Mutating a Minibinder Against a Response Regulatory Domain

The surface covered by this binder consisted of a helix bearing both hydrophobic and acidic side chains, together with nearby loops and part of another helix. It belonged to a response regulatory domain-containing protein from unclassified Acidobacteriota. Nothing here was measured; every structure and outcome was predicted by computation.

Target sequence: MASAPVVAIFNTNDDVVEMLRIVIEQVGLVAVSGHIDKIRRGEMSLRDFVEEHDPQVIIYDLVPPYDRGWRFLDHLRHAPGMAGRKFIITSTNAQRVREIIGDTAQVYEIVGKPYDINQLAEVVRRAAGGGSDLPDNARRV

Starting 66-residue minibinder: HLTDAERRARDRRYLRILRPALAHFQASLEAAEAAGSKDEHRIGSLRFQITVATYLIRMFERSLAQ

Co-folded model of the target and the binder:
Amino acid sequence: MASAPVVAIFNTNDDVVEMLRIVIEQVGLVAVSGHIDKIRRGEMSLRDFVEEHDPQVIIYDLVPPYDRGWRFLDHLRHAPGMAGRKFIITSTNAQRVREIIGDTAQVYEIVGKPYDINQLAEVVRRAAGGGSDLPDNARRV
Amino acid sequence: HLTDAERRARDRRYLRILRPALAHFQASLEAAEAAGSKDEHRIGSLRFQITVATYLIRMFERSLAQ
């Protein structure tokens, strides 16, 4: 299928979701939102979400306590239908997240806040396998 | 590939989303600080979100000025 790649935003703040949707759309991708609290409570099926949207990339905001949050995310990553999907973790403490995860190759990328929003957009574009239009992406000074 | 008119309409739509989001982030930060919150993760996230929203708003305002 020649449709634009789909990126899922897993966050709990609607304003953040809308802001990230704009960023994702600016790089030519399609954004959908996942409701982590609903999935955690069993009110929304991750399988149904993945079957409906088929996201290639999942941006997941990992909050404290990081060990519990990682255990839940790790469980989601191994759920049916999740194989091959790329996870980009955002966190205010990326170093702590890396320490807890250990083998960071388990996820595509970990992006620490504060981050450059253009850097996040590029990481997402690369993860989606979308064509990068960056032969001259050096920022003008 | 958007036309100039379509680009401007999109940019205006984005600003209608981003400006209220910035106001909500600012209000949340003010409330957390007034309450003496010790939730450093939440405060750090709000400050970062304000920075990003401010950057994006400036970007789309410049785009509309062209």

The binder's first helix lay along target residues D15 to Q26. Its second helix shared that stretch and also reached target V63, P64, T92 and the segment from K113 to N118. Each step tested one mutation against the current lead, initially the starting design.

The first step, Y14->W, made predicted binding deteriorate sharply. On the binder's first helix, tyrosine had rested against target I22 and Q26 and hydrogen-bonded to E25. Tryptophan kept only I22, and binder I17 and L18 lost touch with that residue, suggesting that the larger ring disturbed its neighbours.

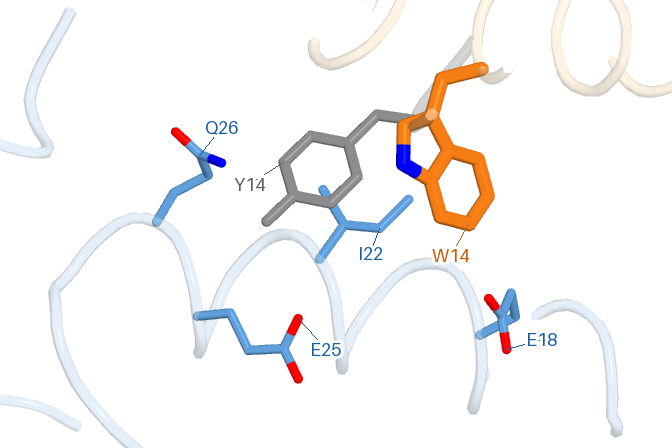
Y14->W, with the old side chain in gray, the new one in orange, and target E18, I22, E25 and Q26 in blue. Here and below, any dashes link polar atoms that lie close in one sampled model; some don't hold up in repeat predictions, and the text doesn't count them.

The mutation L56->D left the modelled hold on the target much looser. This second-helix leucine had nestled against target M19 and V23, whereas the variant could not be placed reliably. Burying a charge among those hydrophobic side chains was probably too costly.

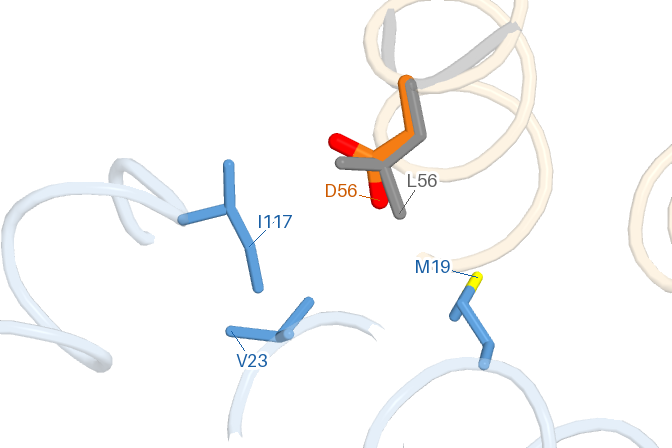
L56->D, overlaid on the earlier design's pose, with target M19, V23 and I117.

With F25->L installed, the design was predicted to be a far inferior binder. The first-helix phenylalanine had spanned target D15, V16 and M19. Leucine no longer reached V16, and binder L18 lost target M19, so the smaller side chain appeared to underfill the site.

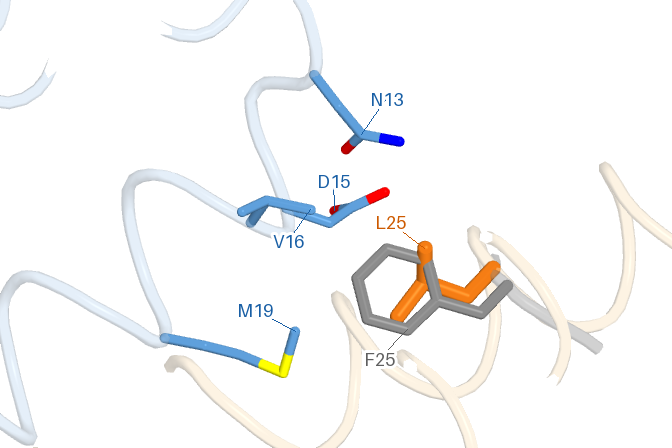
F25->L beside target N13, D15, V16 and M19.

The next step, A21->L, hurt computed binding. Alanine on the first helix had touched only target D15, while leucine added E18 and M19. However, binder L18, H24 and F25 lost their packing against target M19, D15 and V16, respectively. The added bulk seemed to gain contacts at its neighbours' expense.

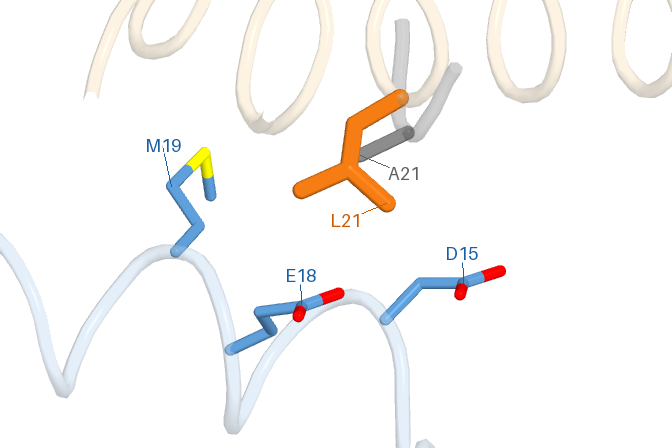
A21->L beside target D15, E18 and M19.

For H41->D, predicted binding improved, and the variant became the current lead. Histidine on the second helix had lain against target V63, P64 and T92. Aspartate retained the P64 contact and the hydrogen bond to T92, while binder S45 gained a hydrogen bond to target K113. That bond, or a negative charge in the region of the lysine, may have outweighed the lost packing.

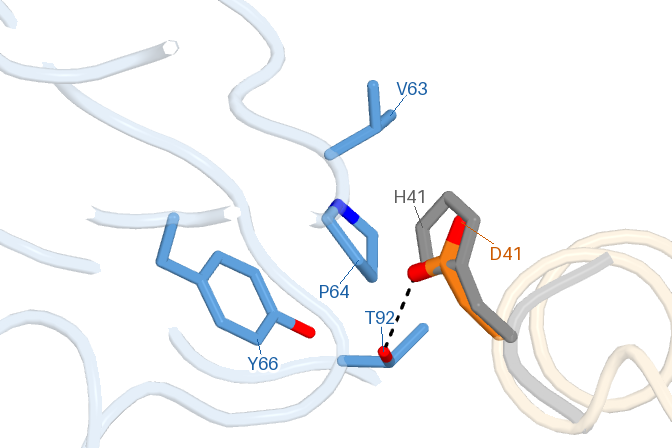
H41->D beside target V63, P64, Y66 and T92.

On this new background, V52->A made the modelled hold neither appreciably tighter nor looser, and it was not kept. The second-helix valine had touched target M19 and I117. Alanine reached only M19, which binder Q49 ceased to touch. Both lost contacts were apparently dispensable.

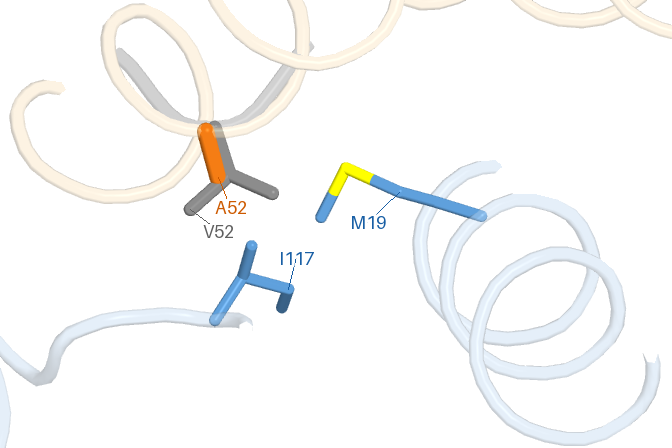
V52->A beside target M19 and I117.

With L18->I in place, the design was expected to be an inferior binder. Leucine on the first helix had bridged target M19 and I22, but isoleucine met only I22. Since the two are equal in size, the position of the side-chain branch probably mattered.

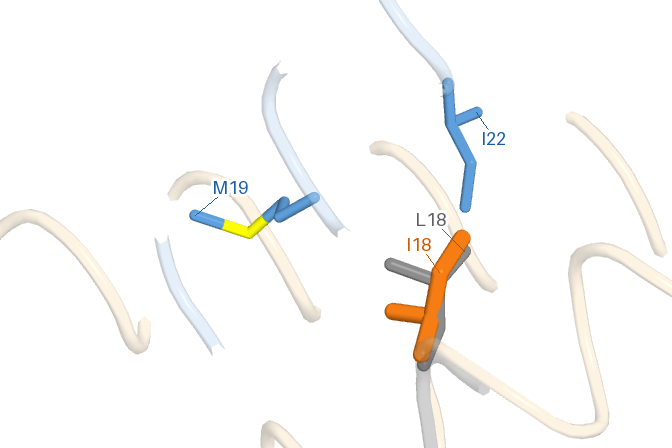
L18->I beside target M19 and I22.

The mutation F25->I hurt predicted binding. Of the ring's target partners, D15, V16 and M19, only D15 remained. Binder Q49 gained a hydrogen bond to target N13, but binder L18 lost target M19 and binder S45 lost its bond to target K113. Again, an aliphatic side chain seemed a poor substitute for the broad ring.

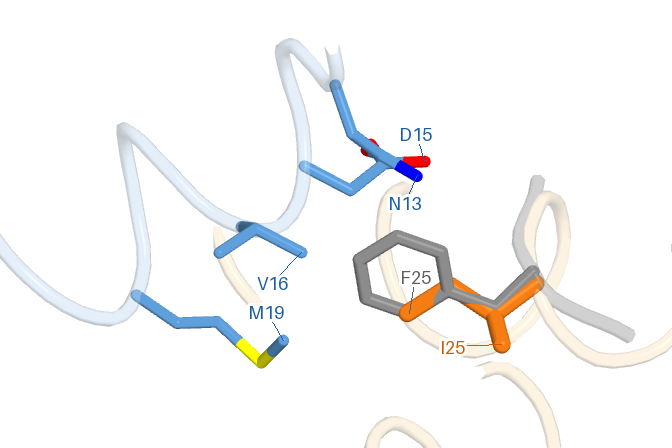
F25->I beside target N13, D15, V16 and M19.

When F25->L was repeated, now alongside binder D41, computed binding deteriorated greatly. As before, position 25 lost target V16 and binder L18 lost target M19. The contacts did not explain why leucine fared worse than isoleucine, which preserved fewer of them.

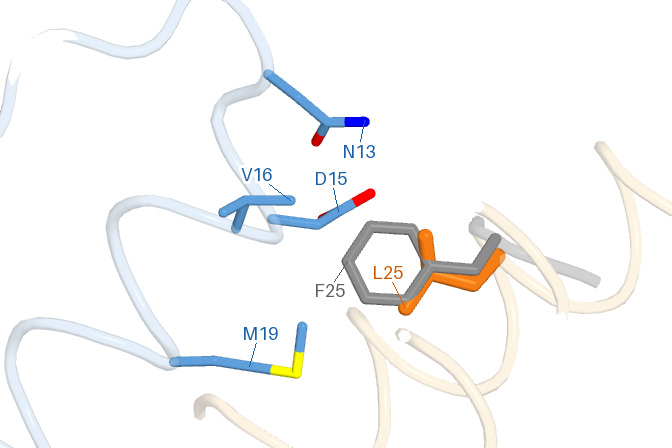
F25->L shown with target N13, D15, V16 and M19.

The mutation L56->K made the predicted hold far looser. No dependable bound arrangement emerged to compare with leucine's contacts at target M19 and V23. The patch appeared to reject positive charge as it had negative charge.

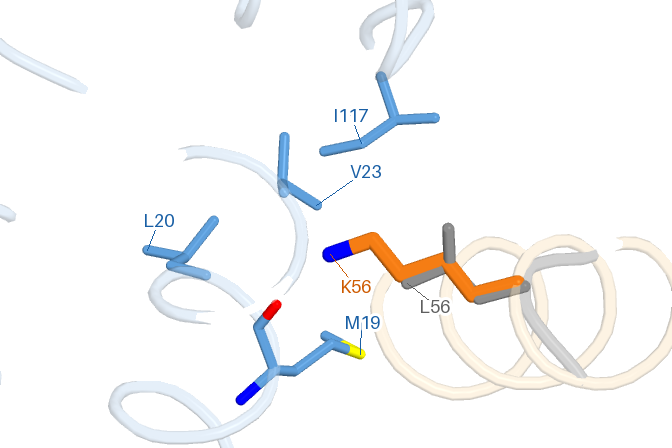
L56->K, overlaid on the earlier design's pose, with target M19, L20, V23 and I117.

With I17->T installed, the design was modelled as a roughly equivalent binder, and the current lead stood. Threonine preserved this first-helix position's contacts with target E18 and I22, while binder D41 gained packing against target T92. A partly polar site could plausibly accept either branched side chain.

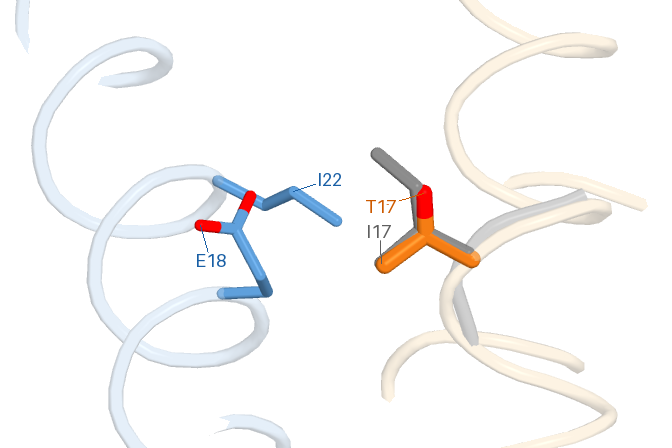
I17->T beside target E18 and I22.

The step A21->P hurt expected binding. Proline still touched target D15, but binder I17 lost target E18, and binder F25 and L56 both lost target M19. Proline lacks the backbone hydrogen used in helical hydrogen bonding and may have distorted the first helix.

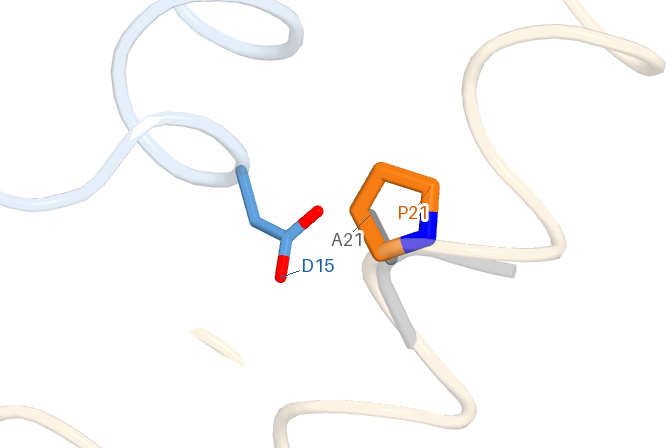
A21->P beside target D15.

For Y14->F, predicted binding deteriorated severely. The ring still met target I22, but removing the hydroxyl removed the hydrogen bond to target E25. Binder F25 and L56 also lost target M19, and new contacts from binder D41 to target Y66 and T92 did not compensate. The result pointed to the hydroxyl as an anchor for the helix.

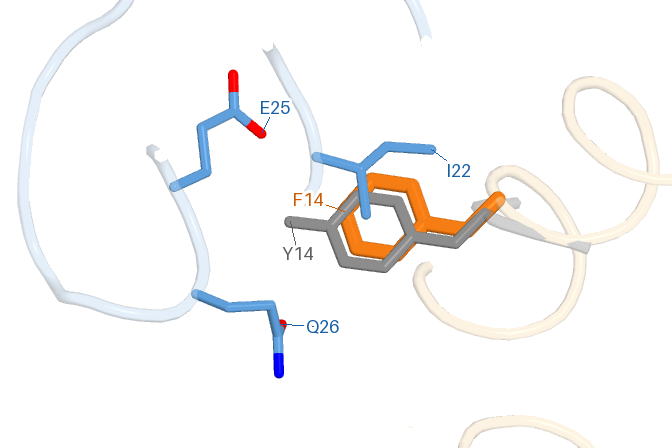
Y14->F beside target I22, E25 and Q26.

The mutation L56->Y loosened the computed hold greatly. Leucine had fitted against target M19 and V23, while the variant's placement was uncertain. Tyrosine is uncharged, so its bulk or its polar hydroxyl was the likelier difficulty.

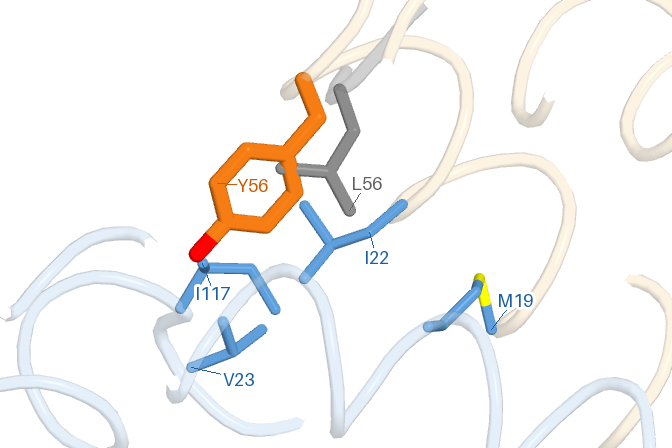
L56->Y beside target M19, I22, V23 and I117.

With F48->H installed, the design was predicted to be a superior binder and became the current lead, retaining D41. Both rings on the second helix lay against target K113, P114 and Y115, so the contacts did not account for the gain. A smaller, more polar ring may have suited this loop better.

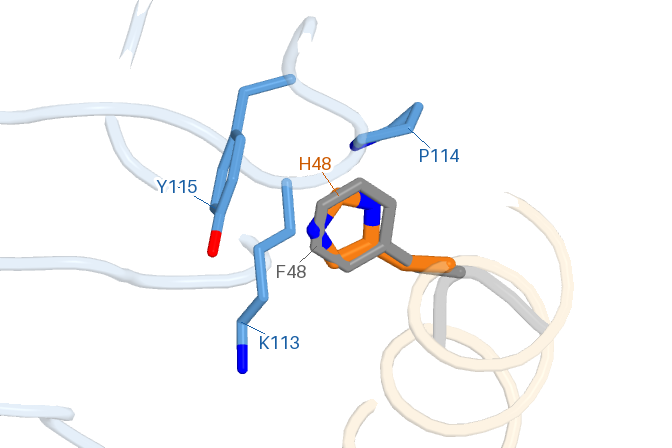
F48->H beside target K113, P114 and Y115.

Tested again on this lead, Y14->W hurt predicted binding badly. Tyrosine had contacted target I22 and Q26 and bonded to E25, whereas the variant yielded no trustworthy model of the complex. This was consistent with a need for tyrosine's precisely placed hydroxyl.

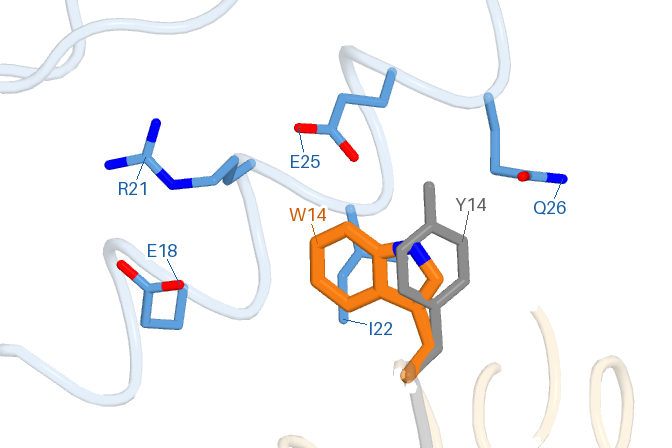
Y14->W, overlaid on the earlier design's pose, with target E18, R21, I22, E25 and Q26.

The best design overall carried H41->D and F48->H. It was predicted to bind far better than the starting design, and its interface was modelled with confidence.

Final sequence: HLTDAERRARDRRYLRILRPALAHFQASLEAAEAAGSKDEDRIGSLRHQITVATYLIRMFERSLAQ

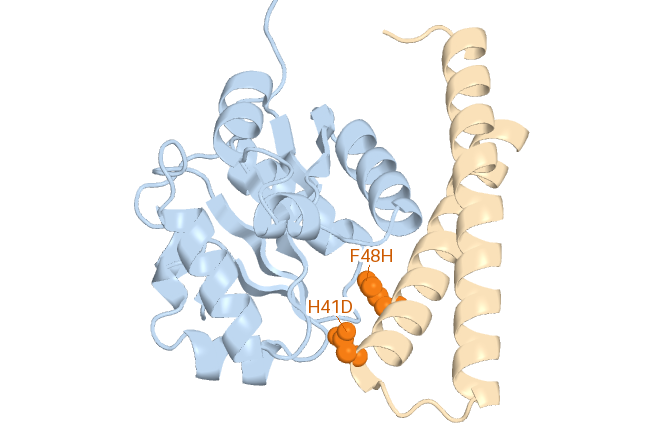
The final complex, with the target in pale blue, the binder in pale orange, and the side chains from H41->D and F48->H as orange spheres.

Taken together, the predictions favored a binder that fitted closely over target V16, M19, I22 and V23, using phenylalanine at binder position 25 and leucines at 18 and 56, with tyrosine at 14 to hydrogen-bond to target E25. Near the target's loops they preferred aspartate at binder position 41 and histidine at 48. Position 21 did best as a small, helix-compatible alanine, while 17 tolerated threonine and 52 tolerated alanine. They disfavored charge or a bulky polar ring at 56, leucine or isoleucine at 25, isoleucine at 18, bulk or proline at 21, and rings lacking the hydroxyl at 14.